User: The target is the RsbT co-antagonist protein RsbRD N-terminal domain-containing protein from Chlorobiaceae: MSTTWDRVIRENRNEILRRWQEGVLDLFSEKIAPGSPIGAALADGMGMILDGFALGSERCSDGLERVARILAVHPIRPSRSMSMFMHLKTILLSVAPDGADSEACSSRIETLTLEAFDSFMAHREKIYQLKVEEALGRMHMLQRSVQS

The starting design is a 64-residue minibinder: MNKEELVKAFKELLKKNGLYKESYDGDIEFLAKSILEFEPDEPDEVLKKVAKEQAEIYFGDISD

Predicted complex (target, then binder):
Amino acid sequence: MSTTWDRVIRENRNEILRRWQEGVLDLFSEKIAPGSPIGAALADGMGMILDGFALGSERCSDGLERVARILAVHPIRPSRSMSMFMHLKTILLSVAPDGADSEACSSRIETLTLEAFDSFMAHREKIYQLKVEEALGRMHMLQRSVQS
Amino acid sequence: MNKEELVKAFKELLKKNGLYKESYDGDIEFLAKSILEFEPDEPDEVLKKVAKEQAEIYFGDISD
Repeated sequence: MSTTWDRVIRENRNEILRRWQEGVLDLFSEKIAPGSPIGAALADGMGMILDGFALGSERCSDGLERVARILAVHPIRPSRSMSMFMHLKTILLSVAPDGADSEACSSRIETLTLEAFDSFMAHREKIYQLKVEEALGRMHMLQRSVQS
Repeated sequence: MNKEELVKAFKELLKKNGLYKESYDGDIEFLAKSILEFEPDEPDEVLKKVAKEQAEIYFGDISD
């Protein structure tokens, strides 16, 4: 291979990030400006994923956590949220030179998607736990009123 | 809790933490709407905790 994925990503970082951010922002119910707080938070996390992509999935974990946290607190279906990684794969293959190791790229995307799903579900469970805690508090108030 | 009440709570939380900017008003409006679409029947306490989570994500560190 005449270039590594690290070089491909580094040399095309701004284009990849712009295109990727645009696709992820389309998951939201309303148009969100890329420079808004929401757009900037997404771009920060996606940038961290890009910077670690060629180095290993564990190097992407902080970025995955940030992006998954963002998507999990909005009304976006898990499958739509995870589709962002298929979009990244398409972008990466479009900017890579001929002969780039497309199987290595696909394998990394699959690993990142599975890890992002775990993180996304952990954050969705945190929201459900808030609901459970509220319900348990109501039950405990009822128990105290009966137990006296 | 309606959207206007949640927007007010959002702004108060940001002001308390020195993070509020008037330029954020459109984003706060959207976040409040998004929370209510996601959690339409939840108690006020749950909605406020989700708003705090989003504030920490987008605007900076939030103290209790």

Where do they meet?

Advisor: All structures and binding outcomes here come from computation, not measurement. The binder's second and third helices and their connecting loop face the target. Its site combines nonpolar residues, including Pro37, Ile38, Val73 and Ile127, with charged ones such as Glu30, Arg69, Lys131 and Glu134.

User: Taking that binder as the incumbent, are the swaps p.Asp27Ile, p.Glu37Phe and p.Val46Thr likely to reinforce the interaction?

Advisor: No, they likely undermine it. In the incumbent, Asp27 rests on target Pro37, Glu37 grazes target Ser29 and Pro75, and Val46 lies against target Leu130, Lys131 and Glu134. The candidate has no reliable pose, and no single swap can be blamed.

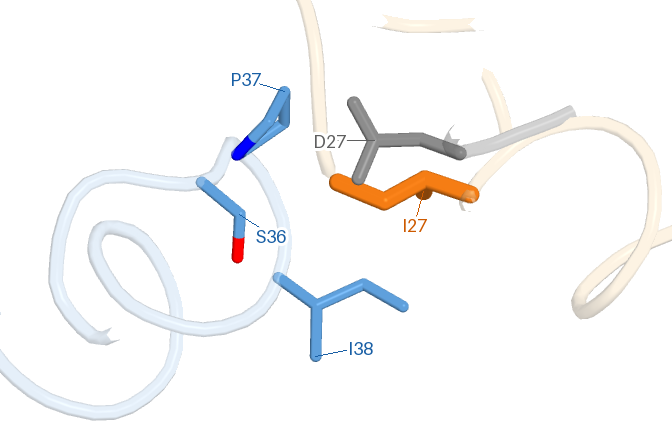
The p.Asp27Ile swap near target Ser36, Pro37 and Ile38, with the old side chain gray, the new orange and target residues blue. These views use one predicted model apiece and draw its polar contacts as dashes; the text goes by what most predictions agree on, which may be fewer bonds.

User: Do p.Phe30Asn, p.Glu42Asn and p.Glu56Met make the binder less effective?

Advisor: Yes, less effective, by prediction. They remove an aromatic ring from target Phe28, Glu30, Ile32 and Ile38, and the acids pairing with target Lys131 and Arg69. No dependable complex emerges to show which change matters.

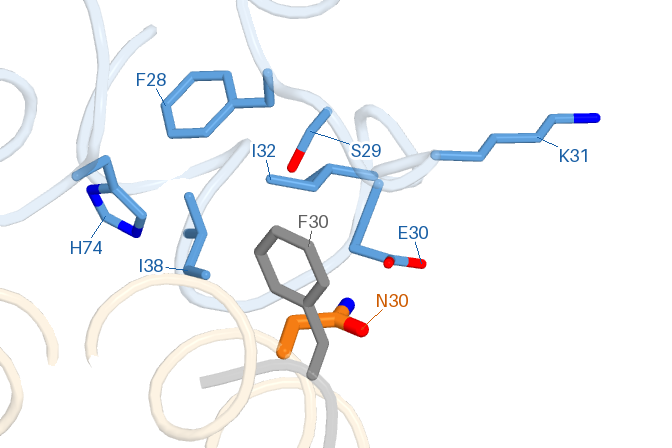
The p.Phe30Asn swap near target Phe28, Glu30, Ile32 and Ile38.

User: How do p.Asp27Val, p.Leu31Pro and p.Phe59Met affect recognition?

Advisor: Predicted recognition suffers. The original residues cover target Pro37 and Ile38, while the candidate's placement is uncertain. Proline may disrupt the second helix, though that swap is not isolated.

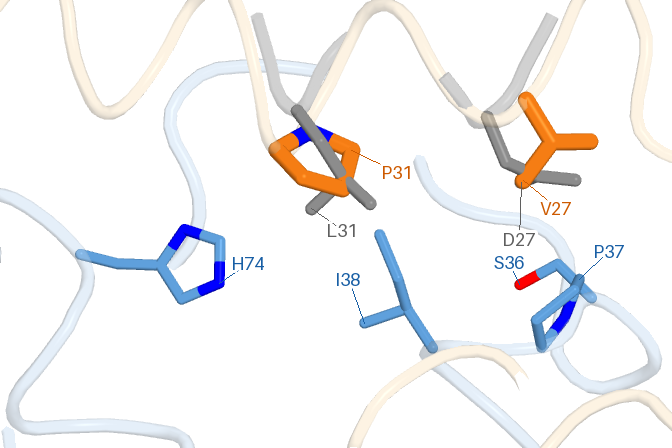
The p.Asp27Val and p.Leu31Pro swaps, overlaid on the incumbent's pose near target Pro37, Ile38 and His74.

User: Tell me whether p.Pro43Ser leaves binding better or worse.

Advisor: Worse, as modelled. The binder's loop proline sits against target Glu134, and with serine there is no trustworthy pose. Lost loop rigidity could contribute in this setting.

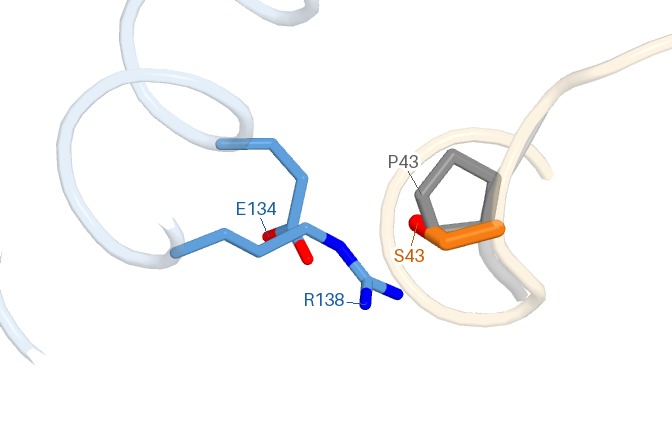
The p.Pro43Ser swap near target Glu134 and Arg138.

User: What is the expected outcome of p.Phe30Asn, p.Glu39Leu and p.Pro43Ser?

Advisor: Probably much improved binding, making this the incumbent. Binder Asn30 keeps only Glu30 among phenylalanine's target partners. Leu39 trades a salt bridge to target Lys131 for nonpolar contact with Ile127, and Ser43 hydrogen-bonds to target Glu134. Serine alone fares worse, so context evidently matters, but no swap earns individual credit.

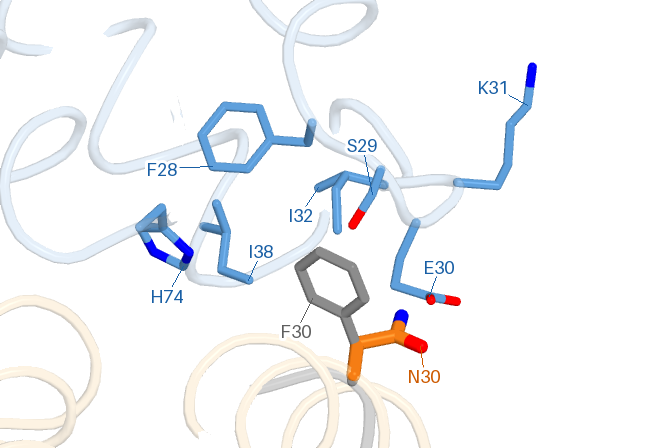
The p.Phe30Asn swap beside target Glu30, Ile32 and His74.

User: Rate p.Asp27Trp, p.Lys33Phe and p.Lys49Arg: helps, hurts or neutral?

Advisor: The set is predicted to hurt badly. The outgoing residues meet target Pro37, Glu30 (faintly) and Leu130, respectively. The bulkier replacements might crowd the interface, but without a credible pose that remains a guess.

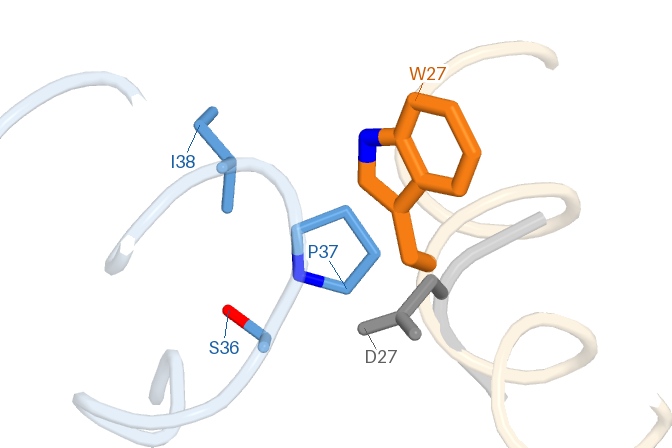
The p.Asp27Trp swap near target Ser36, Pro37 and Ile38.

User: Is p.Glu42Ala likely to reinforce the interaction?

Advisor: Yes, likely reinforced, and it is carried forward. The binder's loop gives up a salt bridge to target Lys131, and alanine merely brushes target Glu134. Elsewhere, binder Asp27 gains hydrogen bonds to target Ser36 and the Ile38 backbone, suggesting that the binder settles differently.

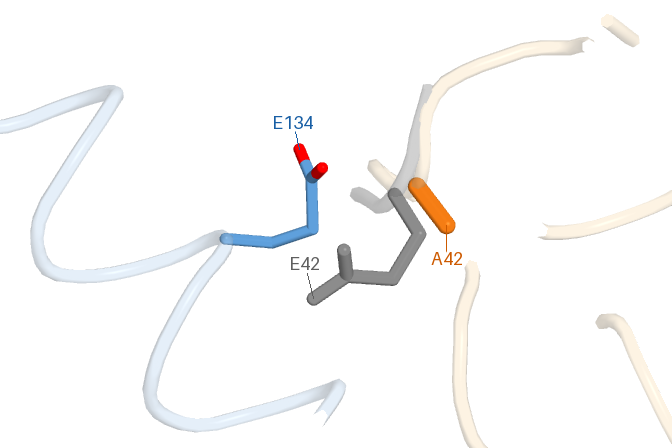
The p.Glu42Ala swap near target Glu134, with the old binder overlaid on the new pose.

User: Does p.Asn30Glu render the binder less effective?

Advisor: Yes, the prediction is weaker binding. Asparagine touches target Glu30 and Ile32; glutamate reaches further, hydrogen-bonding to target Ser29, His74 and the Glu30 backbone. However, binder Leu39 and Val46 lose target Ile127 and Leu130. Those losses, or placing an acid beside target Glu30, may outweigh the new bonds.

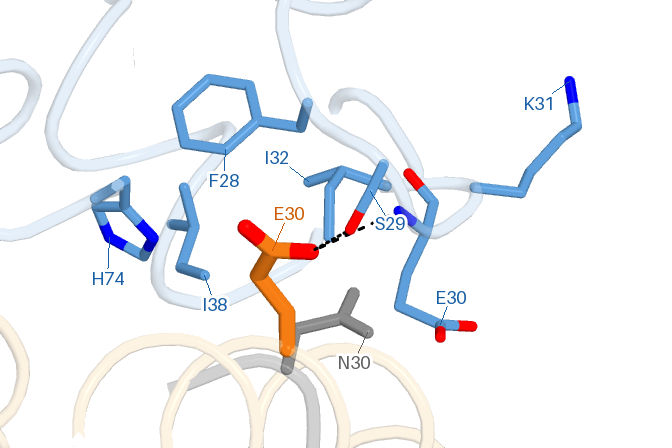
The p.Asn30Glu swap near target Ser29, Glu30, Ile32 and His74.

User: What does p.Ala42Ser do to recognition?

Advisor: Computed recognition suffers greatly. Like alanine, serine hardly reaches target Glu134, and it only skims target Lys131. Other contacts come and go, but they do not explain so large a drop.

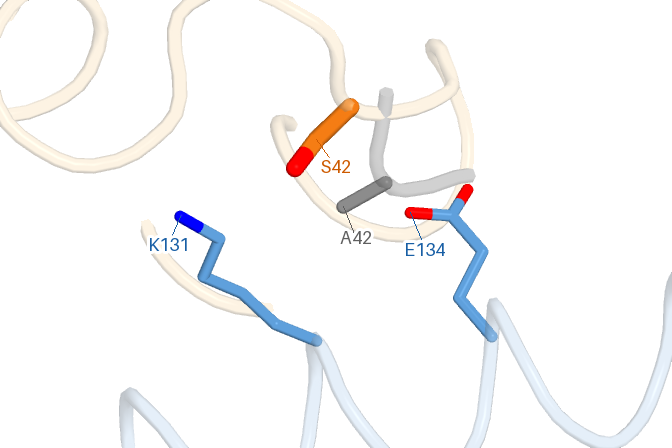
The p.Ala42Ser swap near target Lys131 and Glu134.

User: Is binding better or worse with p.Asp27Arg?

Advisor: Far worse, in the prediction, with no convincing pose. Binder Asp27 hydrogen-bonds to target Ser36 and the Ile38 backbone. A short carboxylate suits hydroxyl and backbone NH donors, a role that long, positive arginine presumably cannot fill.

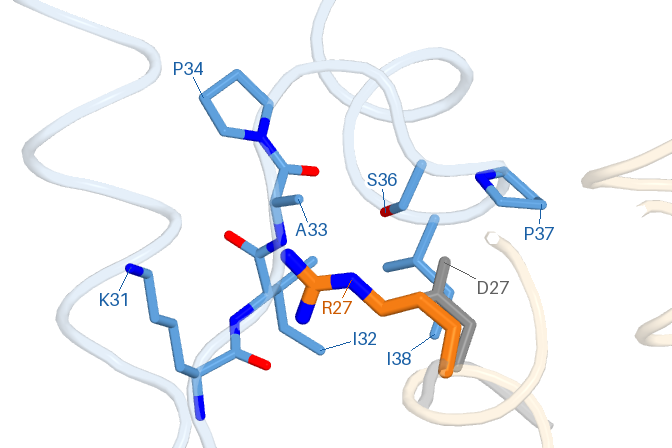
The p.Asp27Arg swap, overlaid on the incumbent's pose near target Ser36, Pro37 and Ile38.

User: What should I expect from p.Ala42Arg?

Advisor: Probably greatly diminished binding. Alanine lies just within reach of target Glu134, but arginine's opposite charge yields no reliable complex. Since serine also fares poorly, this loop position may prefer something both small and nonpolar.

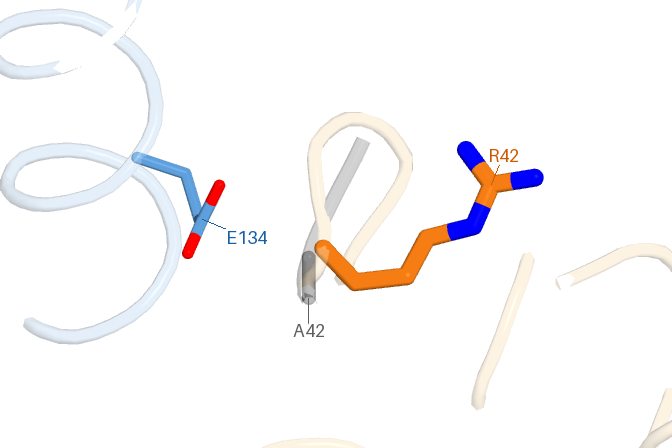
The p.Ala42Arg swap, overlaid on the incumbent's pose near target Glu134.

User: Does p.Phe38Ile help, hurt or make no difference?

Advisor: It is predicted to help, giving a new incumbent. Phenylalanine, on the second helix, spans target Val73, His74, Pro75, Arg124, Ile127 and Tyr128. Isoleucine keeps just Pro75, Arg124 and Tyr128. The compact branched chain may fit more comfortably, despite touching less.

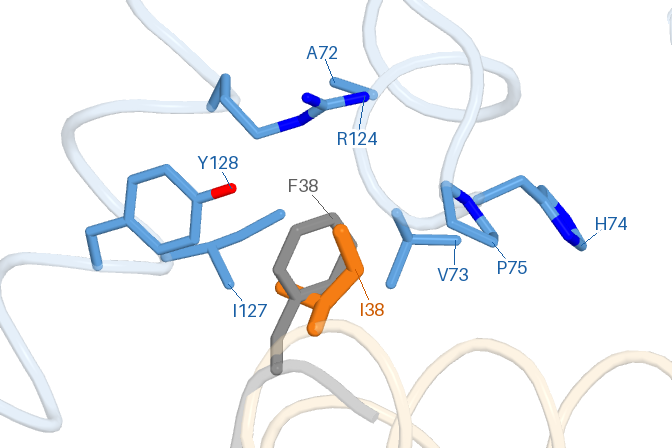
The p.Phe38Ile swap near target His74, Pro75, Arg124 and Tyr128.

User: Are p.Asn2Asp, p.Ala42Glu and p.Val50Ile likely to reinforce the interaction?

Advisor: No, they likely undermine it. Binder position 2 makes no lasting contact either way, and Ile50 presses on target Leu130, which valine only grazes. Restored Glu42 meets target Lys131 but also approaches target Glu134, while binder Ser43 loses its backbone hydrogen bond there. Charge repulsion is plausible, though these swaps are not separated.

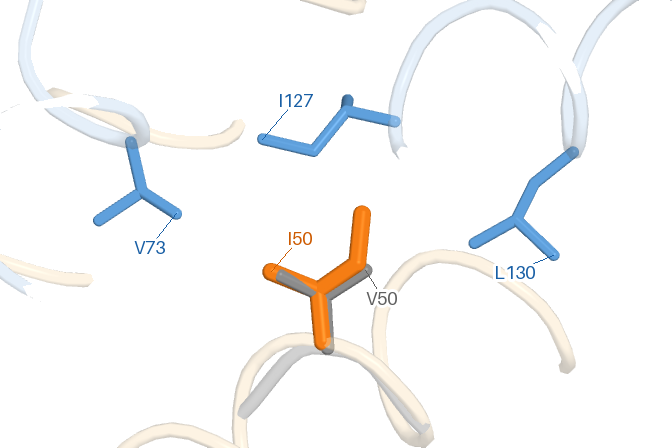
The p.Val50Ile swap near target Val73, Ile127 and Leu130.

User: Do p.Asp27Thr, p.Leu31Ile and p.Lys33Arg make the binder less effective?

Advisor: Yes, as modelled. Binder Thr27 still touches target Pro37 and Ile38 but lacks aspartate's hydrogen bonds. Position 31 remains marginal, and Arg33 preserves lysine's salt bridge to target Glu30. Binder Ser34 also loses its bond to target His74. The missing bonds may explain the combined decline.

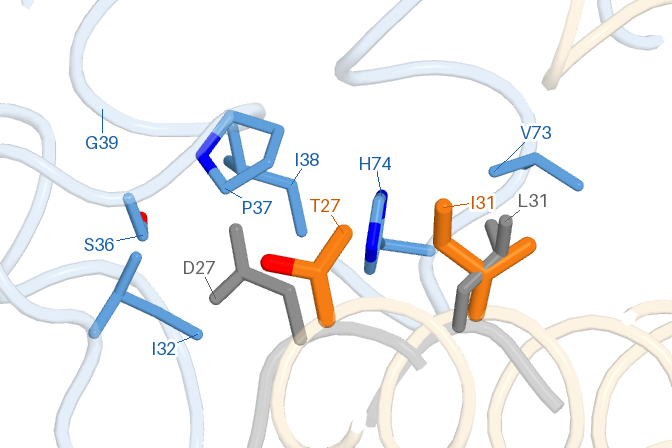
The p.Asp27Thr and p.Leu31Ile swaps near target Ser36, Pro37, Ile38 and His74.

User: What is the effect of p.Gln54Glu on recognition?

Advisor: Recognition is predicted to suffer. Both side chains, on the third helix, lie against target Val73, but only glutamine hydrogen-bonds to the target's Arg69 backbone. Its amide can donate to a carbonyl whereas charged glutamate cannot, a likely reason.

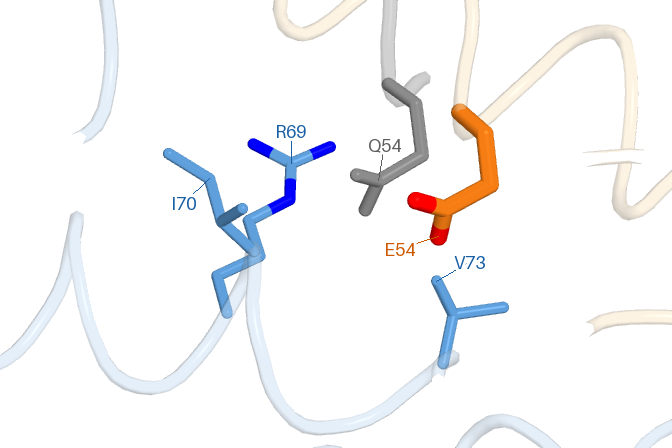
The p.Gln54Glu swap near target Arg69, Ile70 and Val73.

User: Tell me whether p.Asn30Asp binds better or worse than the incumbent.

Advisor: Worse, by prediction. Aspartate retains contact with target Glu30 and Ile32 but exchanges a hydrogen bond to the target's Lys31 backbone for one to His74, which binder Ser34 loses. Both acids fare worse here, suggesting that a neutral amide better suits the neighbourhood of target Glu30.

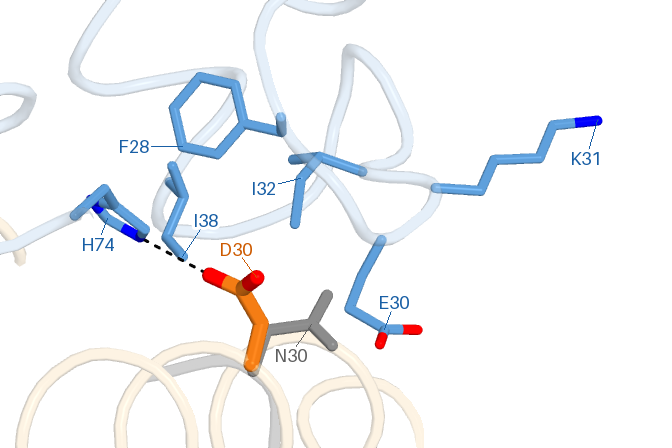
The p.Asn30Asp swap near target Glu30, Lys31, Ile32 and His74.

User: Which design comes out best overall?

Advisor: The incumbent carrying p.Phe30Asn, p.Phe38Ile, p.Glu39Leu, p.Glu42Ala and p.Pro43Ser, with a confidently modelled interface and far better predicted binding than the start: MNKEELVKAFKELLKKNGLYKESYDGDIENLAKSILEILPDASDEVLKKVAKEQAEIYFGDISD

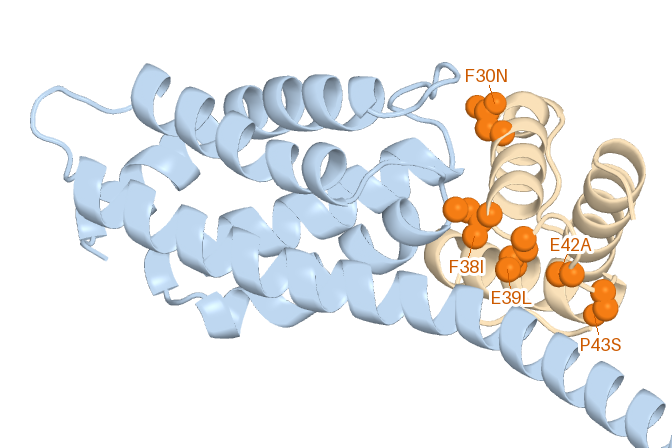
The whole final complex, with the target pale blue, the binder pale orange and side chains differing from the start as orange spheres.

User: What does this target want from a binder?

Advisor: The predictions favor short polar side chains facing the target's loop: Asp27 for target Ser36 and the Ile38 backbone, and neutral Asn30 for the Lys31 backbone. Binder Gln54 supplies an amide for the target's Arg69 backbone. They also favor compact, nonpolar Ile38 against target Pro75, Arg124 and Tyr128, and alanine at binder position 42.

Binder Leu39 on target Ile127 and Ser43 at target Glu134 have support only in combination with Asn30. Other modelled contacts lack individual tests: binder Tyr24, Tyr58 and Phe59 cover target Pro37, Val46 meets target Leu130, Ile57 meets target Ile70, and Lys33 and Ser34 pair with target Glu30 and His74.

The predictions disfavor acids at binder positions 30 and 54, arginine at 27, and serine, arginine or glutamate at 42. Extra contacts or salt bridges alone do not ensure better predicted binding.